The target was cytidine deaminase from Coprothermobacter.

Target sequence: MTNEELIRKYDDLISAAKSARENAVAPFSNFRVGAALLGKSGKVYLGANMEPAVMNLGLCAERTALFSALAQGEKEFEAIAVYAGTEQPGYPCGGCRQVFSDLAPNVLWLLVGDKEVKIETLESMLPNRFVLEDLRR

Starting nanobody, numbered sequentially along the chain like the target: EVQLVESGGGLVQPGGSLRLSCVGSGRISDYFFMGWYRQAPGQEPEFLARIFRSGVTDYADSVKGRFTISRDLAKSTVYLQMDYLKPEDTAVYYCNAASPYGEEPAWGQGTQVTVSS

A model of the two together, with the target as the first chain:
């Protein structure tokens, strides 16, 4: 399946991630991210980043979606769309990559930018990792 | 909230064909995708086919080339054409619809397909 076909297939998941971003709570950084996670059951779980004043107690959009899904009994996952409102897509931070490698290792990642969508897996993202940007997420 | 009703199941000889229909009570174009699953006694449910709102289709390897999913949006109906049926295809067939907005998927009541000589 081509990347163009995958983007079209998951068009509603991408739109759901953009909508979820509007619920982000980021009063300190103003960096807002939305995520939409498709479970094997067919249910979509929405996430947005949550940023308290003690920012290391916050939670990224990807993990809010995953933890909500797991708490609701979802066991396996198919795809996640992530949108940060940037022209180029951003990549998940090391924390999100570790959590997903442990709890949802087989998801397809649709990393959504305004000008481009990148299709990744946890394995394929290893060569694209950038230390400074990854550490800041 | 859509209600789904399957029909078209029955008894068929090996090598035969059936077409299942799934009629929704509302607009099926509002759903992310609609699909078909089956469950044989004592087994876990098995994904068969789905069609996304975009028109993109997916098939399980076990039925690829024999089963075809299609839809008629005006009739709020999704179809499963099943050709070259085998005894192993005997199961209850379920239609479902998935929402992009976090709601639970809708499921039909199921229709029995029996492939026997």
């Amino acid at each position: 399946m081509t990347n163009e076909e995958l983007i079209r297939k998951y068009d509603d998941l991408i739109s759901a991630a953009k909508s979820a971003r509007e619920n982000a709570v980021a009063p300190f950084s103003n960096f807002r991210v939305g995520a939409a996670l498709l479970g094997k059951s067919g249910k979509v779980y929405l996430g947005a980043n949550m940023e308290p004043a003690v920012m290391n107690l916050g939670l990224c959009a990807e993990r809010t979606a995953l933890f909500s899904a797991l708490a609701q009994g979802e066991k396996e996952f198919e795809a996640i769309a992530v949108y940060a409102g940037t022209e180029q897509p951003g990549y998940p931070c090391g924390g999100c990559r570790q959590v997903f490698s442990d709890l949802a290792p087989n998801v397809l990642w649709l990393l959504v930018g305004d000008k481009e969508v990148k299709i990744e897996t946890l394995e394929s993202m290893l060569p694209n990792r950038f230390v400074l940007e990854d550490l800041r997420r | 909230e859509v209600q789904l009703v399957e029909s078209g199941g029955g008894l068929v000889q090996p090598g035969g064909s059936l077409r299942l229909s799934c009629v929704g009570s509302g607009r099926i174009s509002d759903y992310f995708f609609m699909g078909w699953y089956r469950q044989a006694p004592g087994q876990e449910p098995e994904f068969l086919a789905r069609i996304f709102r975009s028109g993109v289709t997916d098939y399980a390897d076990s039925v690829k080339g024999r089963f075809t999913i299609s839809r008629d949006l005006a009739k709020s109906t999704v179809y499963l054409q099943m050709d070259y049926l085998k005894p192993e295809d005997t199961a209850v067939y379920y239609c479902n619809a998935a929402s992009p907005y976090g709601e639970e998927p809708a499921w039909g009541q199921g229709t029995q397909v029996t492939v026997s000589s």

All structures and binding outcomes here were computational predictions, and none was checked by experiment.

Candidate p.Val56Ser — predicted effect: strongly unfavorable for binding. In the reference, at this point the starting nanobody, Val56 of CDR2 lay against Lys9 on a target helix. With serine, the complex could not be modelled with confidence. Lysine has a long hydrocarbon stem beneath its charge, and a small polar side chain probably covered that stem less well than valine had.

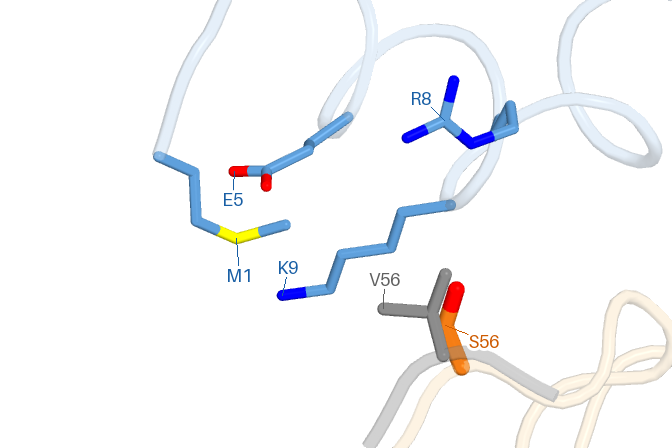
Binder mutation p.Val56Ser near target Glu5, Arg8 and Lys9, with the old side chain in gray, the new one in orange and target residues in blue. Dashes in these pictures mark polar contacts in a single prediction; a bond that most other predictions lack is treated as absent in the text.

When p.Arg53His was introduced, predicted binding weakened. Arg53, also in CDR2, had rested against target Asp12 and formed a salt bridge with it, whereas the histidine candidate had no reliable placement on the target. Histidine is shorter than arginine and mostly uncharged at neutral pH, so the likely cost was the loss of that charge pair.

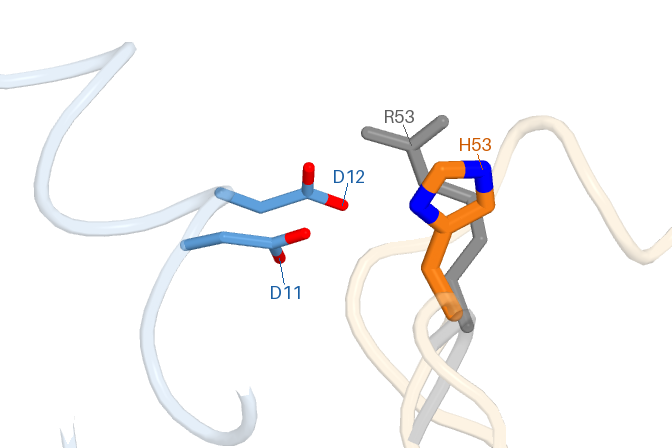
Binder mutation p.Arg53His beside target Asp11 and Asp12.

With p.Arg50Leu, modelled binding fell sharply. Arg50 of CDR2 had occupied a mixed environment, forming a salt bridge with target Glu78 while sitting near the positive charge of target Lys9. Leucine removed both the attraction and the possible repulsion, and no dependable binding geometry emerged. This suggested that the bridge was worth more than any relief from the neighboring like charge.

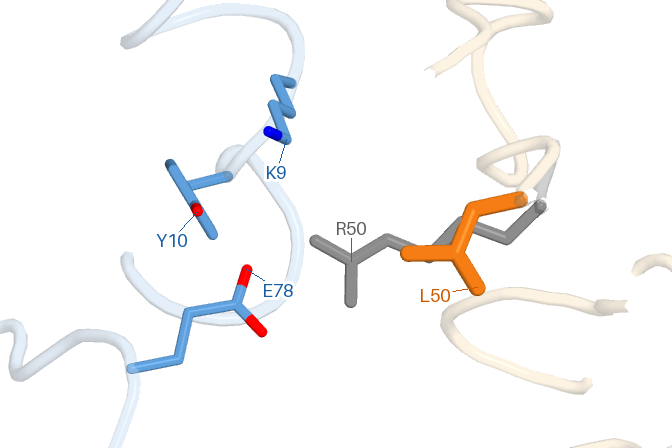
Binder mutation p.Arg50Leu, overlaid on the reference pose, with target Lys9, Tyr10 and Glu78.

Computed binding after p.Ala98Glu deteriorated severely. Ala98 in CDR3 had only grazed target Gly42, and the glutamate candidate yielded no trustworthy complex. Because glycine has no side chain, a residue facing it comes up against backbone. The added bulk may not have fitted there, although this mutation alone could not separate size from charge.

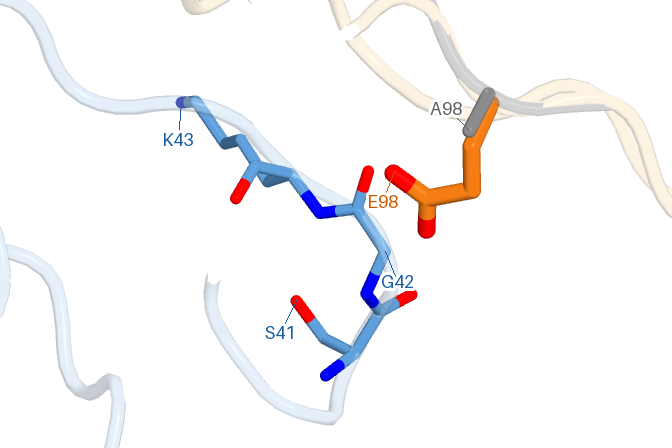
Binder mutation p.Ala98Glu, overlaid on the reference pose, with target Ser41, Gly42 and Lys43.

The binder with p.Ser99Thr roughly matched the reference in predicted binding. Ser99 of CDR3 had brushed target Gly42 and Val44, and threonine kept only the faint contact with Val44. The swap preserved the hydroxyl and added a methyl group, apparently to little consequence at such a lightly engaged position. Serine was retained.

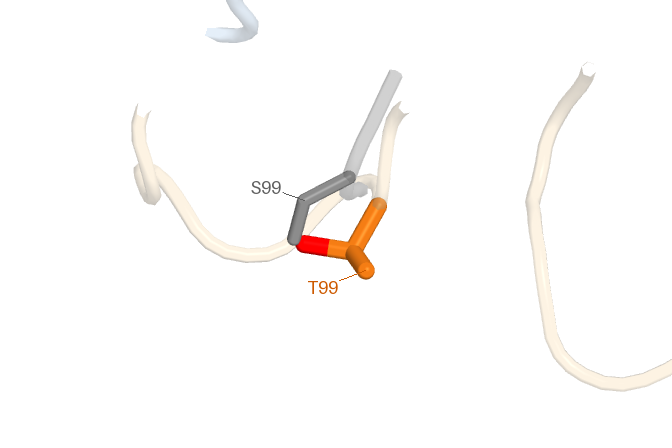
Binder mutation p.Ser99Thr, with no target residue near enough to be drawn.

Candidate p.Ala98Leu — expected effect: highly unfavorable for binding. Alanine's light touch on target Gly42 again gave way to an uncertain complex. Since uncharged leucine fared as poorly as glutamate, limited room became a more plausible explanation than charge.

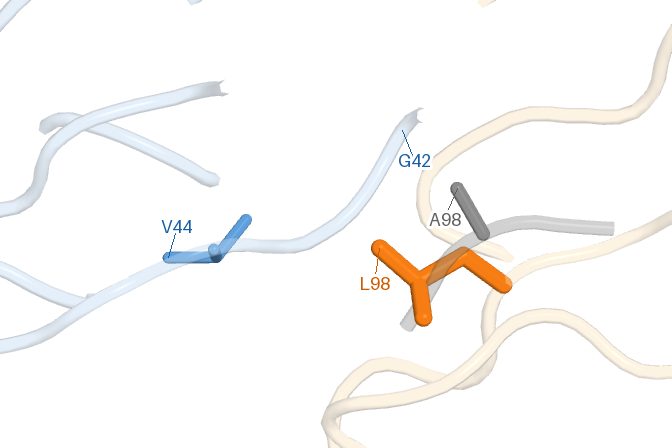
Binder mutation p.Ala98Leu beside target Gly42 and Val44.

Once p.Pro105Gln was introduced, computed binding became much weaker. Pro105 in CDR3 had skimmed target Ser41, Gly42 and Lys43, and the glutamine candidate could not be placed reliably. Such faint contacts hardly accounted for so large a loss. Proline restricts the backbone, so it may have been holding CDR3 in a shape that suited this part of the target.

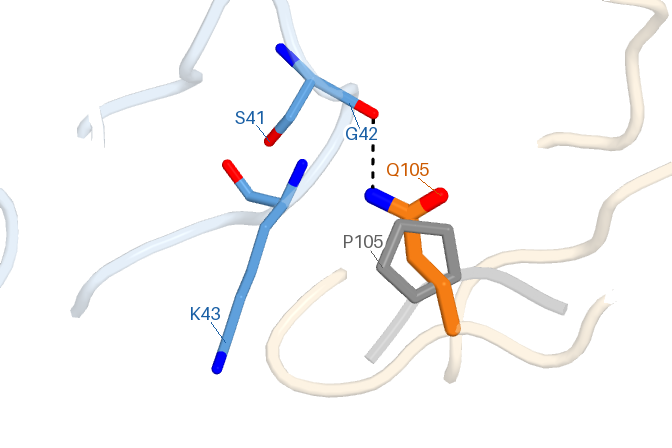
Binder mutation p.Pro105Gln with target Ser41, Gly42 and Lys43.

With p.Phe32Met, predicted binding improved. Phe32 in CDR1 had pressed against target Tyr10, Asp12, Leu13, Leu38 and Val44, a largely hydrophobic patch where helix and strands meet. Methionine packed against just Asp12 and Val44, so the contacts did not explain the gain. One possibility was that its slimmer, flexible side chain let the surrounding loops settle better than the rigid ring had. This candidate became the reference.

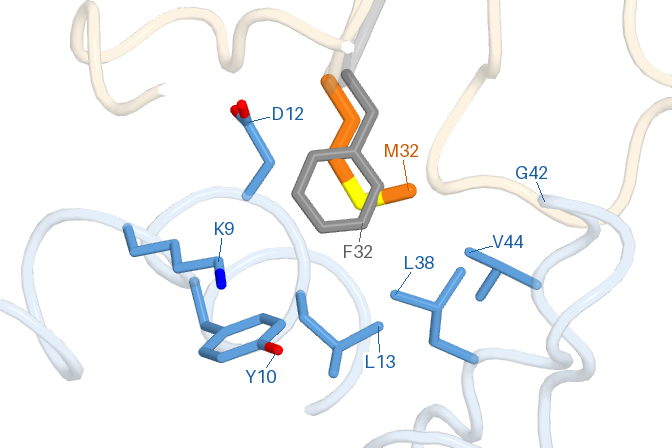
Binder mutation p.Phe32Met among target Lys9, Tyr10, Asp12, Leu13, Leu38, Gly42 and Val44.

Modelled binding after p.Pro105Arg deteriorated greatly. In the Met32 reference, Pro105 sat more firmly against target Gly42 and Lys43, while arginine left the binding geometry unresolved. A positive charge near Lys43 could have been unwelcome, but neutral glutamine had also done badly. Loss of the compact, rigid proline ring was the simpler inference for both.

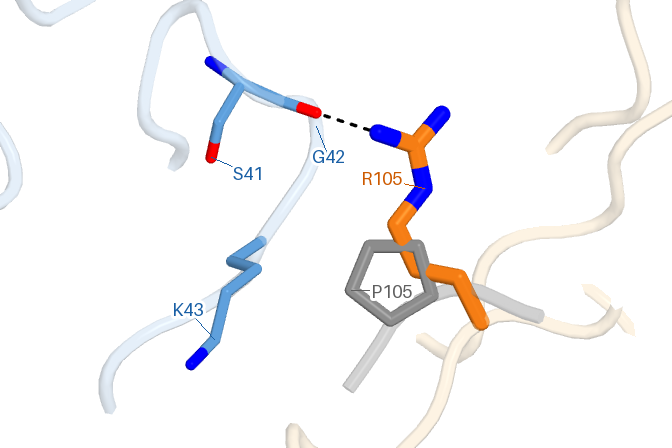
Binder mutation p.Pro105Arg with target Ser41, Gly42 and Lys43.

The binder with p.Ser54Trp was predicted to underperform the reference by a wide margin. Ser54 of CDR2 made only light contact with target Arg8 and Lys9 in this reference, though in the starting design it had hydrogen-bonded with Arg8. No convincing complex formed in the tryptophan model. The large indole probably could not fit so close to the helix, and it also did away with the serine hydroxyl.

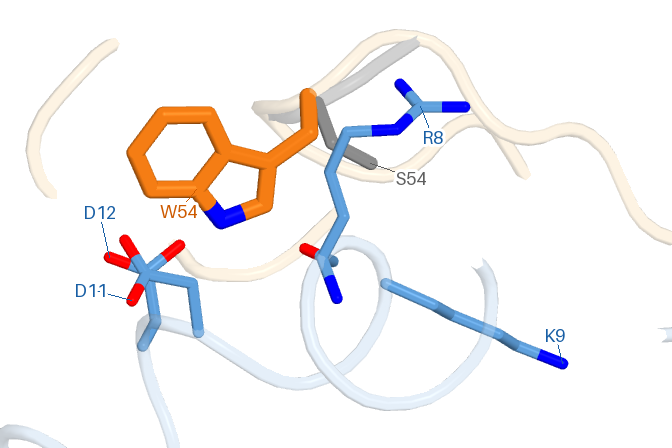
Binder mutation p.Ser54Trp, overlaid on the reference pose, with target Arg8, Lys9, Asp11 and Asp12.

Candidate p.Pro100Val — computed effect: unfavorable for binding. Pro100 in CDR3 had leaned on target Asp12. Valine kept that contact and also reached Ala16, one turn further along the helix, so the contacts gave no reason for the decline. The extra packing may have been outweighed by the loss of proline's constraint on the loop.

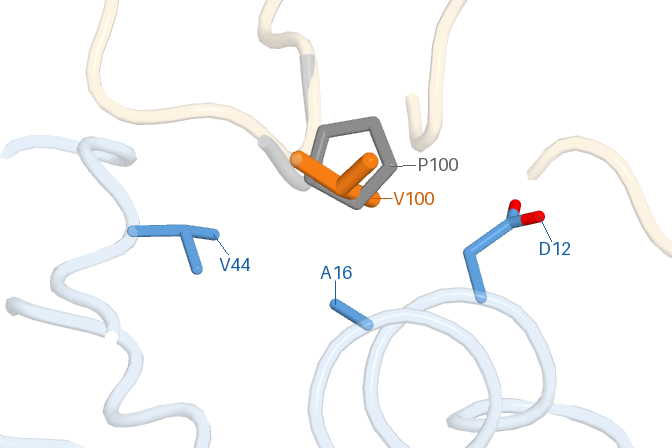
Binder mutation p.Pro100Val with target Asp12, Ala16 and Val44.

When p.Glu104Ile was introduced, predicted binding weakened considerably. Glu104 of CDR3 had lain along target Lys43 and formed a salt bridge with it, whereas isoleucine scarcely reached the lysine. Both the charge pair and most of the packing disappeared, suggesting that this site needed a long acidic side chain and that hydrophobic bulk was no substitute.

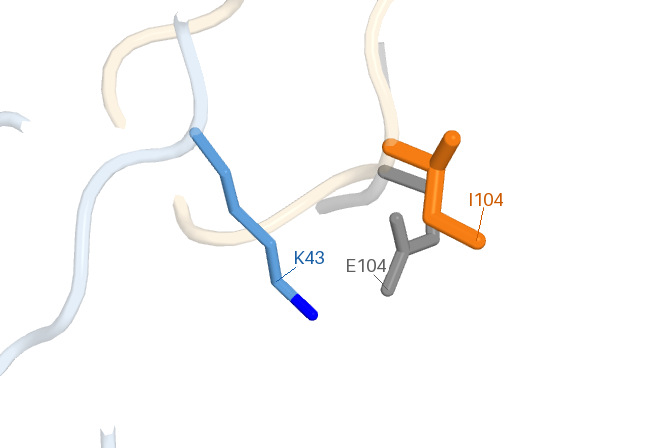
Binder mutation p.Glu104Ile beside target Lys43.

With p.Phe33Ile, modelled binding dropped steeply. Phe33 in CDR1 had packed against Leu38 on a target strand, and isoleucine did so too, leaving the loss unexplained by contacts. The flat ring may have filled the space, or supported the neighboring binder loops, in a way that a shorter, branched side chain could not.

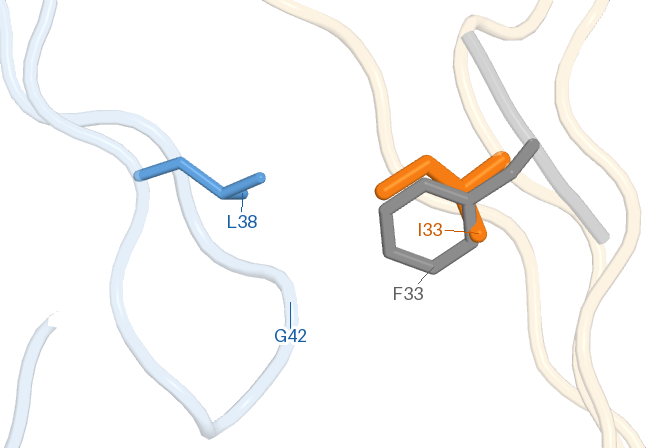
Binder mutation p.Phe33Ile with target Leu38 and Gly42.

Predicted binding after p.Val56Ile improved. Valine had rested on target Lys9, and isoleucine kept that contact while extending to Arg8. Its additional carbon plausibly covered more of the hydrocarbon stems of these basic residues. This agreed with the serine result, since shrinking the nonpolar surface at position 56 had hurt and modestly enlarging it helped. The candidate, carrying both Met32 and Ile56, became the reference.

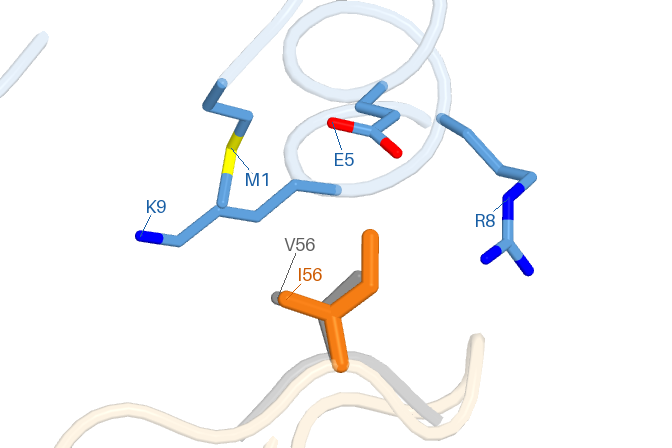
Binder mutation p.Val56Ile with target Met1, Glu5, Arg8 and Lys9.

The binder with p.Phe33Trp fell far short of the reference in computed binding. Phe33 now packed against target Leu38 and Gly42, but tryptophan held on to Gly42 alone. Losing Leu38 could not be the whole story at this position, because isoleucine had kept it and still done poorly. Together, the mutations pointed to a need for phenylalanine's particular size and shape.

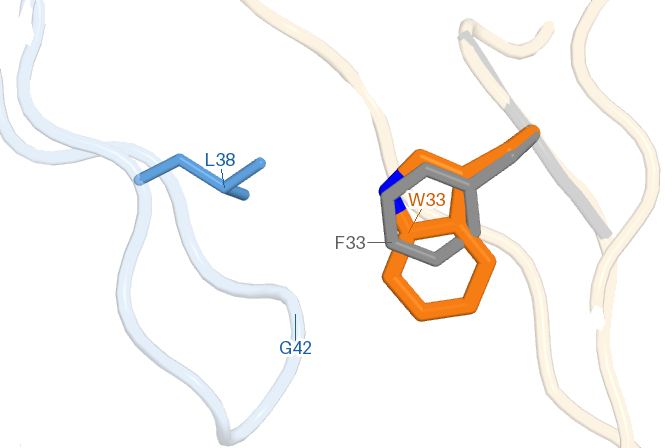
Binder mutation p.Phe33Trp with target Leu38 and Gly42.

Candidate p.Phe52Glu — predicted effect: very unfavorable for binding. Phe52 in CDR2 had lain against target Lys9 and Tyr10, and with glutamate the model found no credible arrangement. An acid might in principle have paired with the lysine, but binder Asp58 already did that. The site more likely depended on a broad nonpolar face covering the lysine stem and the tyrosine.

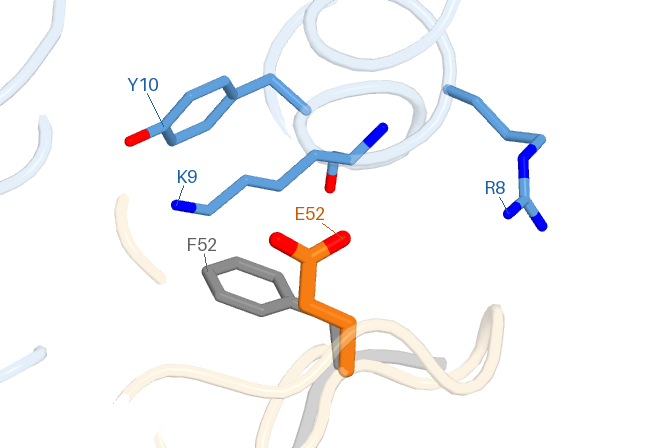
Binder mutation p.Phe52Glu, overlaid on the reference pose, with target Arg8, Lys9 and Tyr10.

After p.Pro100Gly was introduced, expected binding weakened drastically. Proline's packing on target Asp12 vanished, and glycine made no consistent contact of its own. Elsewhere, binder Ile56 picked up target Glu5 while binder Phe33 lost target Leu38, hinting that the whole nanobody had shifted. Glycine removes the side chain and loosens the backbone, whereas valine had at least preserved the packing, which could explain why this loss was the larger.

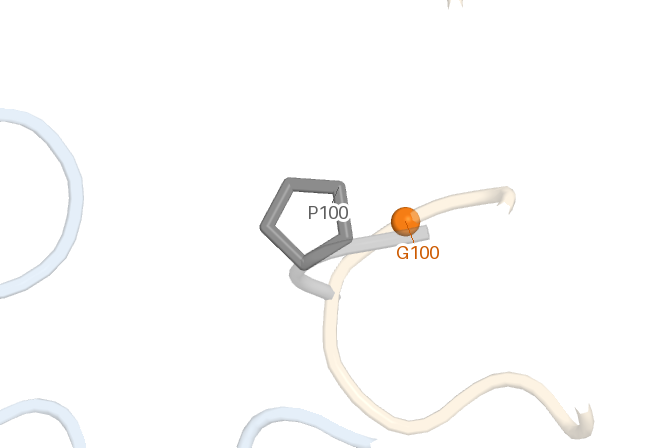
Binder mutation p.Pro100Gly, with the reference binder overlaid on the new pose and no target residue close enough to be drawn.

With p.Ala98Arg, predicted binding weakened severely. Alanine's marginal contact with target Gly42 was again replaced by a complex too uncertain to interpret. Acidic, hydrophobic and basic replacements had now all done very poorly here, and their shared feature, greater size, was the most likely cause.

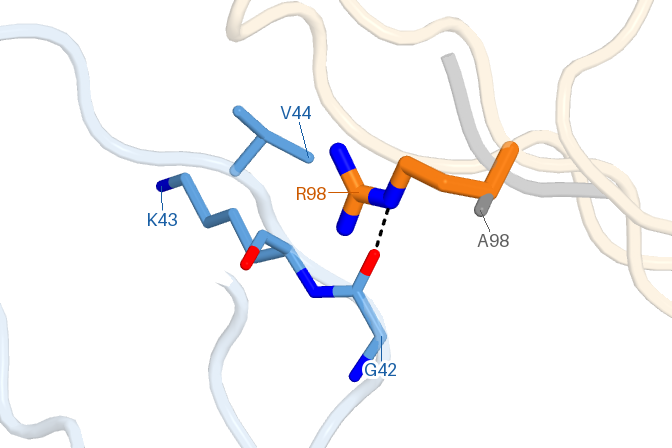
Binder mutation p.Ala98Arg with target Gly42, Lys43 and Val44.

The best design overall carried p.Phe32Met+p.Val56Ile. It was predicted to bind far better than the starting nanobody, although confidence in its modelled interface was only moderate.

Final sequence: EVQLVESGGGLVQPGGSLRLSCVGSGRISDYMFMGWYRQAPGQEPEFLARIFRSGITDYADSVKGRFTISRDLAKSTVYLQMDYLKPEDTAVYYCNAASPYGEEPAWGQGTQVTVSS

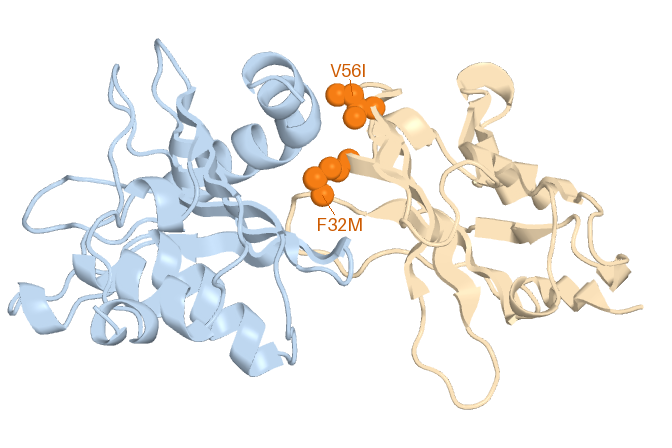
The whole final complex, with the target in pale blue, the binder in pale orange and the mutated side chains Met32 and Ile56 as orange spheres.

Taken together, the predictions favored a binder that covered the target helix around Arg8 to Asp12 and the adjoining strands with well-fitted nonpolar side chains. These were isoleucine at position 56 against target Arg8 and Lys9, phenylalanine at 52 against Lys9 and Tyr10, methionine at 32 against Asp12 and Val44, and phenylalanine at 33 against Leu38 and Gly42. They also favored complementary charges, with binder Arg50 facing target Glu78, Arg53 facing Asp12, and Glu104 facing Lys43. Binder Asp58 paired with target Lys9 and binder Tyr101 rested on target Ala16, but neither was varied.

Elsewhere on the binder, the models preferred small residues at 54 and 98, where serine hydrogen-bonded with target Arg8 and alanine lay near Gly42, and prolines at 100 and 105, while position 99 accepted serine or threonine. They argued against adding bulk at the small positions, replacing the prolines, giving up a salt bridge, reshaping Phe33, or putting polar residues at 52 or 56. Touching more of the target was not in itself a guide to better predicted binding.